This site on ribosomal RNA small subunit methyltransferase D poses a mixed chemical problem: a binder must cover a small hydrophobic patch between a helix and a strand while accommodating the lysines, asparagines and exposed backbone around it. The binder here is a nanobody, and each chain is numbered sequentially, without an antibody numbering scheme.

Target sequence: MVSIIGGKNKKTKIEVPKELVRPTSSKKRESIFSILESTSLKNNNNIYKDQFFLDLFAGTGALGLEAISRGAKFCYFFESSEKVINILKNNCIKICKNNNFQIIKEDLNKSNFSIIINSISVIFIDPPYEMNVIANILKSLLKNNLISKKTIIVAECEINTVIEVPTCLNVFNEKFYGKTKILFIKKTN

Starting nanobody: QLQLVETGGGLVKPGGSLRLSCVVSGFTFDNSVMAWVRQAPGKELEWVSSIFPEIGATRYEDSVKGRFTISTDNAKNTLYLQMSSLKPEDTAVYYCARRDVIYPGRTYWGQGTQVTVSS

A model of the two together, with the target as the first chain:
Amino acid sequence: MVSIIGGKNKKTKIEVPKELVRPTSSKKRESIFSILESTSLKNNNNIYKDQFFLDLFAGTGALGLEAISRGAKFCYFFESSEKVINILKNNCIKICKNNNFQIIKEDLNKSNFSIIINSISVIFIDPPYEMNVIANILKSLLKNNLISKKTIIVAECEINTVIEVPTCLNVFNEKFYGKTKILFIKKTN
Amino acid sequence: QLQLVETGGGLVKPGGSLRLSCVVSGFTFDNSVMAWVRQAPGKELEWVSSIFPEIGATRYEDSVKGRFTISTDNAKNTLYLQMSSLKPEDTAVYYCARRDVIYPGRTYWGQGTQVTVSS
Repeated sequence: MVSIIGGKNKKTKIEVPKELVRPTSSKKRESIFSILESTSLKNNNNIYKDQFFLDLFAGTGALGLEAISRGAKFCYFFESSEKVINILKNNCIKICKNNNFQIIKEDLNKSNFSIIINSISVIFIDPPYEMNVIANILKSLLKNNLISKKTIIVAECEINTVIEVPTCLNVFNEKFYGKTKILFIKKTN
Repeated sequence: QLQLVETGGGLVKPGGSLRLSCVVSGFTFDNSVMAWVRQAPGKELEWVSSIFPEIGATRYEDSVKGRFTISTDNAKNTLYLQMSSLKPEDTAVYYCARRDVIYPGRTYWGQGTQVTVSS
């Protein structure tokens, strides 16, 4: 069981699938959202109000549901596993209202993101760490026009993984959590 | 063909009650969220209540909590809104709506039913 840390649903517990490769810890989630909120304040932006979030390897939905609890307008949750999707659905129903989430049962390698018509405030990329796919996902997001100048991408990988970030994107912050690291990425100015 | 048909609207005095019904055809309630949404004269659409029929989870807008009850009869493919302690502010066209939370697509809407709360 994993708990929502902040916002309207603080302390609400969500179910963790038995087959989840690596759940994001509560300390890691707290740090991610602290950095996002700090960055937003420096830019005189509210990352939540009227804003859309994207959770590309949703798993339990912990990252996207944290954003909803903190006031995000909407979150898209990508998940392809039949078993995980039912757990994700139940967690979303527990936290979300009727119209502030959509699960998308698609393989990301095949997605053109056609249902996403809104600007995205934050994109979470937290794949299973044996999948070296982050660079390809960044390229796909750019191709499909999902990254605006206000978009922040949060990518998690193993600490020694080298990610070739496209030149139009810039890593502006990096945090280390034992054997993993988290990259904060936005469009180059 | 997926269809939603609302009934049960009408004129009622303040403090009165009405029960709205929405008969749904062309799908089962699996993976569905069903909602009541209303539009008062000259105002934007306002979400009222939702139910996830598969598990029975319900949600309410703050101004209707304790007065309105959403429910389903899955055997009859029917969604209900029991409205009590009605106020003039509840005057609106009430719409039934459905979407799939797993397989994205359009939201399906009924034609609406008028509720008027006045002396």

At the start, CDR2 covers target Ile93 and Phe101, CDR3 runs along the strand containing target Gln102 and Ile103, and binder Asn31 and Glu54 engage target Lys89. All structures and changes in binding described here are computed by a model, not measured.

## Step 1: Position 101

The mutation is alanine in place of Val101, a CDR3 residue that rests against target Lys89 and Phe101 and hydrogen-bonds through its backbone to target Gln102 and Ile103. The variant ranks lower than the start, which remains the running best. It cannot be placed reliably on the target, but alanine is plausibly too small to fill valine's space.

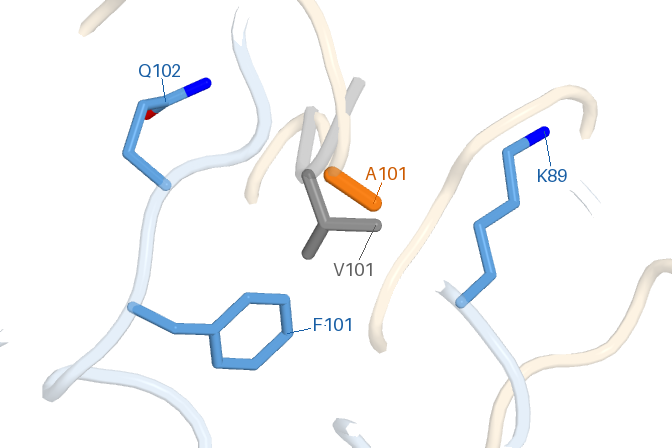
Alanine (orange) in place of Val101 (gray), with target Lys89, Phe101 and Gln102 in blue. These views use one predicted model apiece and draw its polar contacts as dashes; a bond that most other predictions lack is treated as absent in the text.

## Step 2: Positions 55 and 59

CDR2 receives leucine in place of Ile55, which touches target Ile93, and aspartate in place of Arg59, which hydrogen-bonds to the backbone of target Ile93, Lys94 and Cys96. The pair is computed to be favorable and becomes the running best. Leu55 reaches both Asn90 and Ile93 of the target, and Asp59 lies against target Lys97. Broader packing and better charge matching could each contribute.

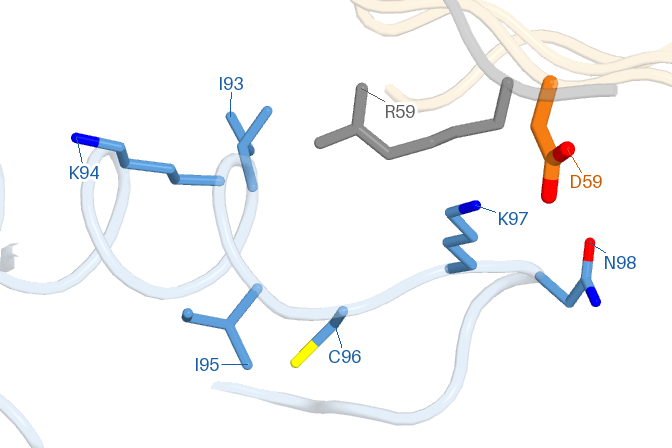
Aspartate in place of Arg59, beside target residues Ile93 through Asn98.

## Step 3: Positions 59 and 101

This step puts tyrosine in place of Asp59, next to target Lys97, and glutamine in place of Val101, on target Lys89 and Phe101. The result comes out far behind in the prediction and has no dependable binding geometry. Losing the acid, burying a polar amide, or both may be responsible.

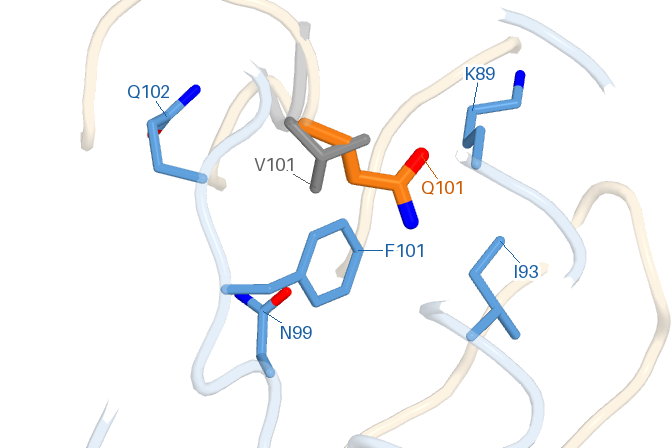
Glutamine in place of Val101, near target Lys89, Ile93 and Phe101.

## Step 4: Positions 52 and 55

The mutations are tyrosine in place of Phe52, which covers target Ile93 and Phe101, and glycine in place of Leu55, which meets target Asn90 and Ile93. Together they are predicted to destabilize the complex greatly. The new contacts are uncertain, though glycine removes a packing side chain and tyrosine may push a hydroxyl into nonpolar surroundings.

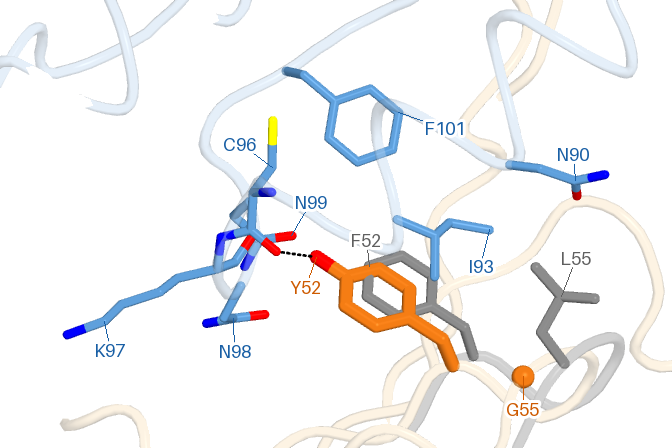
Tyrosine in place of Phe52 and glycine in place of Leu55, with target Asn90, Ile93 and Phe101.

## Step 5: Positions 55 and 101

Phenylalanine goes in place of Leu55, over target Asn90 and Ile93, and threonine in place of Val101, against target Lys89 and Phe101. This variant ranks far lower, and the model settles on no clear arrangement. The ring may crowd the helix, while threonine, although shaped like valine, trades a methyl for a hydroxyl that is costly to bury.

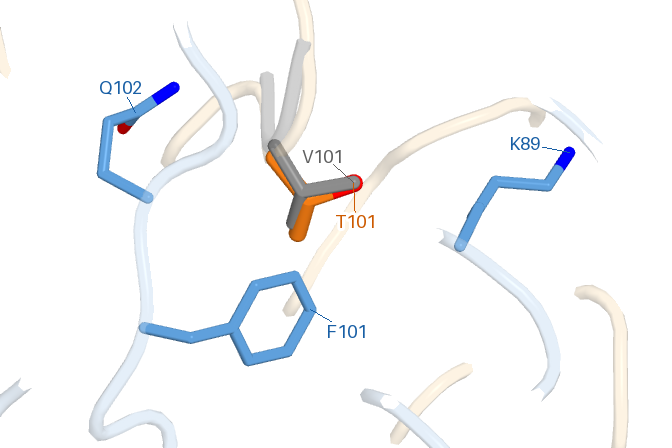
Threonine in place of Val101, with target Lys89, Phe101 and Gln102.

## Step 6: Position 103

CDR3 takes glycine in place of Tyr103, whose side chain leans on target Lys105. The mutation is predicted to stabilize the complex and joins the running best. The Gly103 backbone hydrogen-bonds to target Gln102 and to the backbone of target Ile103, although binder Ile102 loses contact with target Lys89, and binder Pro104 with target Gln102 and Ile115. Glycine's flexibility probably lets the loop pair more closely with the strand.

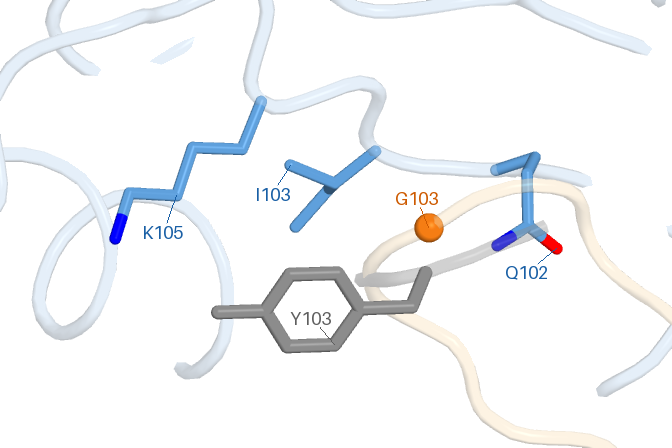
Glycine in place of Tyr103, with target Gln102, Ile103 and Lys105.

## Step 7: Positions 31 and 59

Aspartate goes in place of Asn31, which hydrogen-bonds to target Lys89, and proline in place of Asp59, which in the running best forms a salt bridge with target Lys97. The combination is computed to be strongly unfavorable. Asp31 gains a salt bridge to Lys89, and binder Ser50 and Arg99 gain hydrogen bonds to target Asn99, but Pro59 makes no lasting contact. The lost charge pair, or backbone strain from proline, may outweigh those gains.

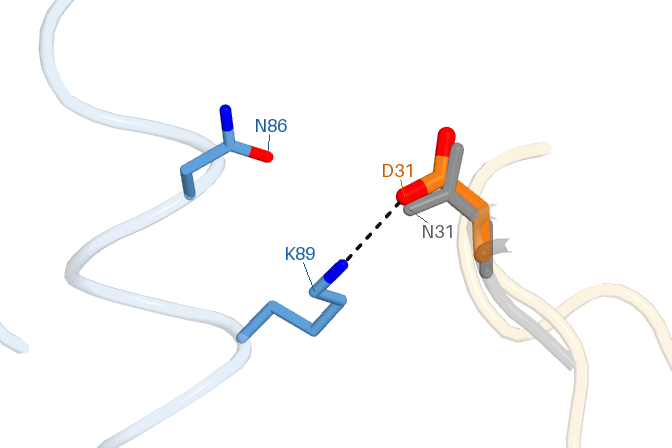
Aspartate in place of Asn31, with target Asn86 and Lys89.

## Step 8: Positions 55 and 101

Two amides enter: glutamine in place of Leu55, on target Asn90 and Ile93, and asparagine in place of Val101, on target Lys89 and Phe101. In the prediction the variant falls far behind the running best. No trustworthy structure emerges, but added polarity at either packing position could be the cause.

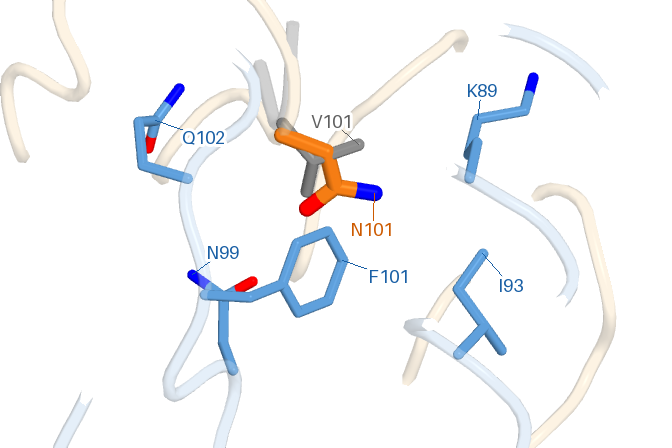
Asparagine in place of Val101, near target Lys89, Ile93 and Phe101.

## Step 9: Position 52

Methionine goes in place of Phe52, whose ring now touches target Ile93, Asn98 and Phe101. The design ranks lower. Met52 keeps the first two contacts but misses target Phe101, and binder Asp59 stops packing against target Lys97. A flexible chain seems to cover this patch less well than a flat ring.

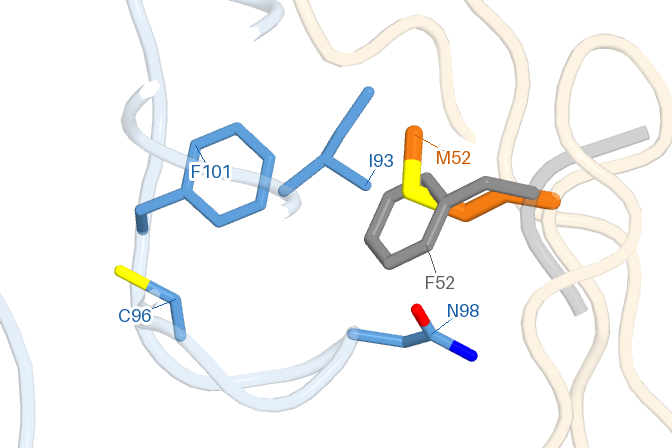
Methionine in place of Phe52, with target Ile93, Asn98 and Phe101.

## Step 10: Position 55

Glutamine in place of Leu55, the neighbor of target Asn90 and Ile93, is now the only mutation. It ranks about level with the running best, which keeps leucine. Gln55 still touches Ile93 and hydrogen-bonds to Asn90, perhaps compensating for its polarity. This tolerance points to binder Asn101 as the main liability in step 8.

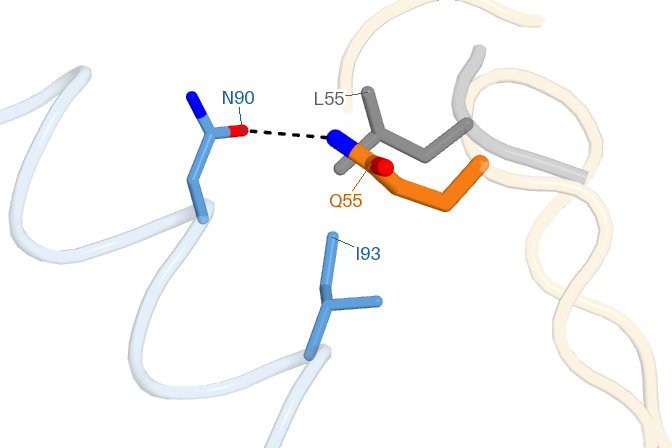
Glutamine in place of Leu55, with target Asn90 and Ile93.

## Step 11: Position 99

This step puts tyrosine in place of Arg99, which hydrogen-bonds to target Gln102 and the backbone of target Asn98 and Phe101. A large destabilization of the complex is predicted. Tyr99 merely rests against target Asn99, probably because a single hydroxyl cannot replace arginine's spread of hydrogen-bond donors.

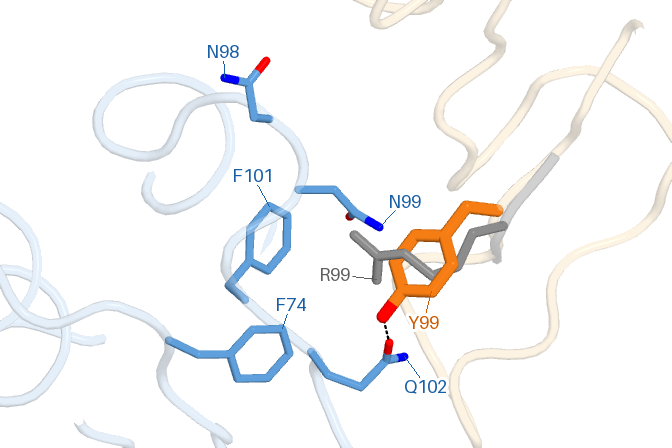
Tyrosine in place of Arg99, with target Asn98, Asn99, Phe101 and Gln102.

## Step 12: Position 59

The mutation is glutamate in place of Asp59, which packs and pairs its charge with target Lys97. It is computed to be roughly neutral, and aspartate stays. Glu59 preserves both interactions and adds a hydrogen bond to the backbone of target Asn98, a gain possibly offset by the cost of ordering a longer side chain.

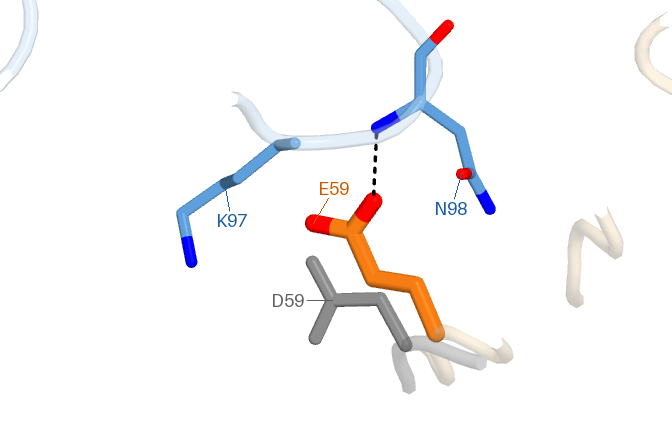
Glutamate in place of Asp59, with target Lys97 and Asn98.

## Step 13: Positions 50 and 101

Glutamine goes in place of Ser50, which touches and hydrogen-bonds to target Asn98, and histidine in place of Val101, on target Lys89 and Phe101. The pair ranks far lower. Gln50 keeps the contact but loses the hydrogen bond, while His101 retains all of valine's partners. These contacts hardly explain so large a drop, though either bigger residue may fit poorly.

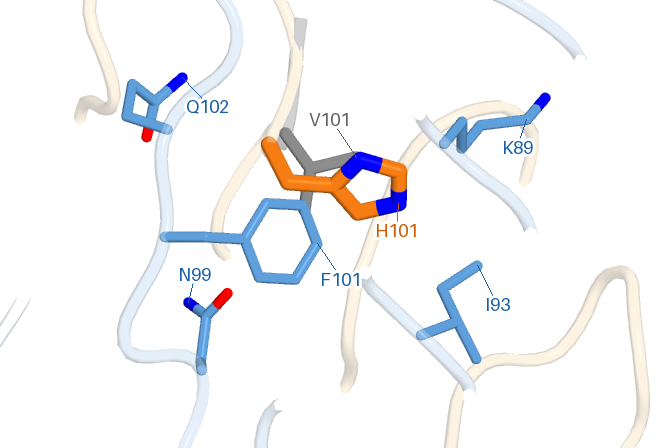
Histidine in place of Val101, near target Lys89, Phe101 and Gln102.

## Step 14: Position 103

Lysine goes in place of Gly103, whose backbone bonds to target Gln102 and Ile103. This is computed to be highly unfavorable. Lys103 loses both bonds and only grazes Gln102, although binder Pro104 regains target Gln102 and Ile115. Backbone pairing appears to matter more than that packing.

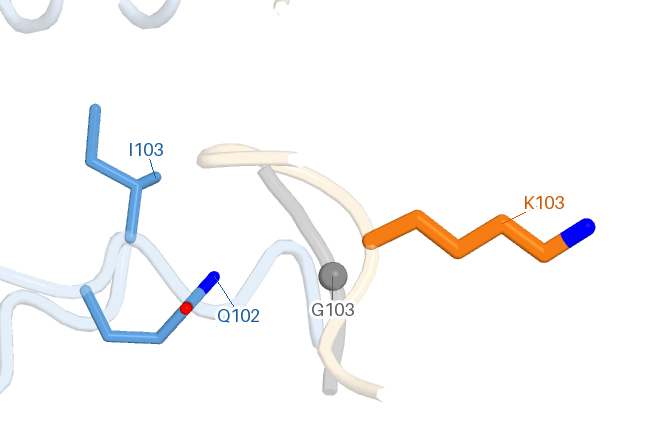
Lysine in place of Gly103, with target Gln102 and Ile103.

## Step 15: Position 103

Next comes threonine in place of Gly103, at the same backbone link to target Gln102 and Ile103. It comes out behind the running best in the prediction. Thr103 brushes both residues without hydrogen-bonding, suggesting that even a small side chain disturbs the loop's approach.

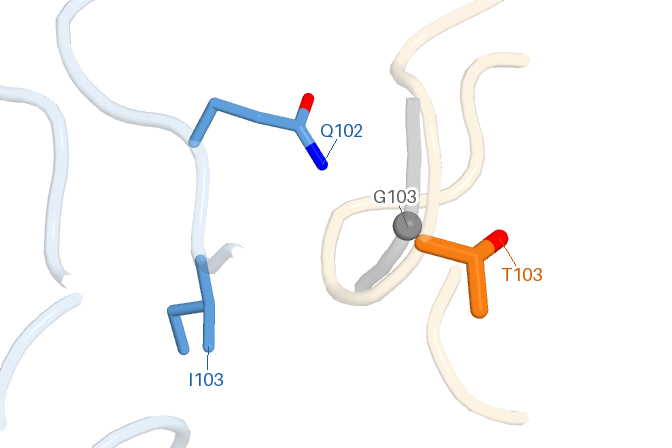
Threonine in place of Gly103, with target Gln102 and Ile103.

## Step 16: Position 57

CDR2 receives valine in place of Ala57, which scarcely reaches target Ile93. The variant ranks higher and becomes the running best. Val57 sits against Ile93, while binder Asp59 loses its packing with target Lys97. The two added methyl groups likely bury more of the hydrophobic patch.

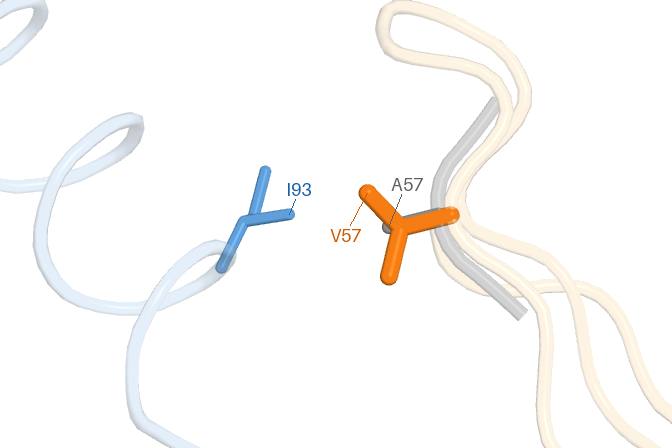
Valine in place of Ala57, with target Ile93.

## Step 17: Position 101

Isoleucine goes in place of Val101, which still touches target Lys89 and Phe101 and bonds to the strand. The ranking is essentially unchanged, so valine stays. Ile101 keeps every contact and adds target Ile93, suggesting room for one more nonpolar carbon but little benefit from it.

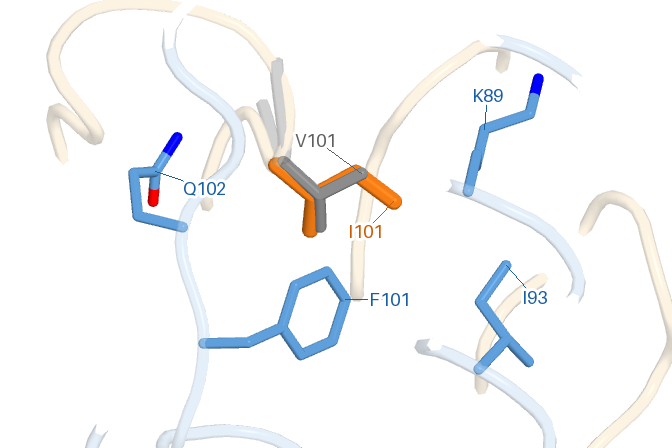
Isoleucine in place of Val101, with target Lys89, Ile93 and Phe101.

## Step 18: Positions 99 and 103

The mutations are phenylalanine in place of Arg99, which bonds to target Asn98, Phe101 and Gln102, and tyrosine in place of Gly103, which bonds to target Gln102 and Ile103. They are predicted to destabilize the complex severely. The binder's placement is unresolved, but steps 6 and 11 suggest that both mutations sacrifice hydrogen bonds.

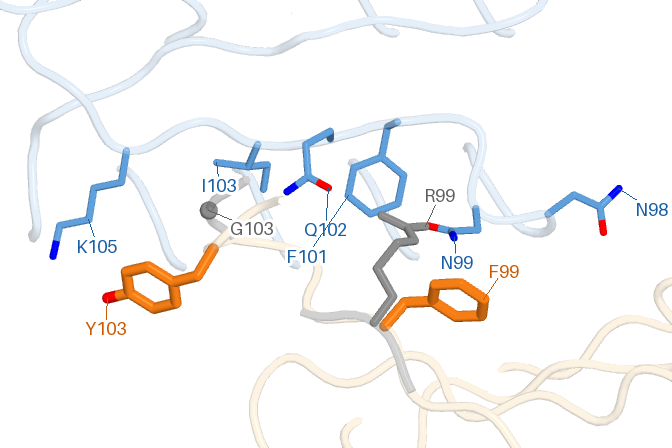
Phenylalanine in place of Arg99 and tyrosine in place of Gly103, with target Asn98, Phe101, Gln102 and Ile103.

## What the predictions favor

The best design overall comes from step 16 and carries Leu55, Val57, Asp59 and Gly103. It ranks far higher than the start, and its interface is predicted with moderate confidence.

Final nanobody: QLQLVETGGGLVKPGGSLRLSCVVSGFTFDNSVMAWVRQAPGKELEWVSSIFPELGVTDYEDSVKGRFTISTDNAKNTLYLQMSSLKPEDTAVYYCARRDVIGPGRTYWGQGTQVTVSS

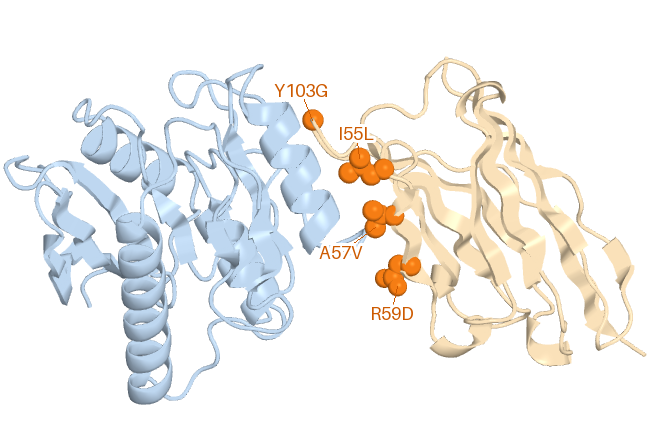
The final complex, with the target pale blue, the binder pale orange and side chains that differ from the start as orange spheres.

Along the target strand, the predictions favor a CDR3 with arginine at 99 to donate hydrogen bonds, valine or isoleucine at 101 to pack against target Lys89 and Phe101, and glycine at 103 to allow backbone pairing. Around target Ile93, they favor a CDR2 with phenylalanine at 52, leucine or glutamine at 55, and valine at 57. Binder Asn31 and Glu54 supply polar partners for target Lys89. Either acid suits binder position 59, although its benefit over arginine is never isolated and Asp59 has no steady contact in the final model.

The predictions disfavor an aromatic residue at binder position 99, methionine at 52, and tyrosine, lysine or threonine at 103. They also disfavor alanine at 101 and probably polar residues there, though those appear only alongside other mutations.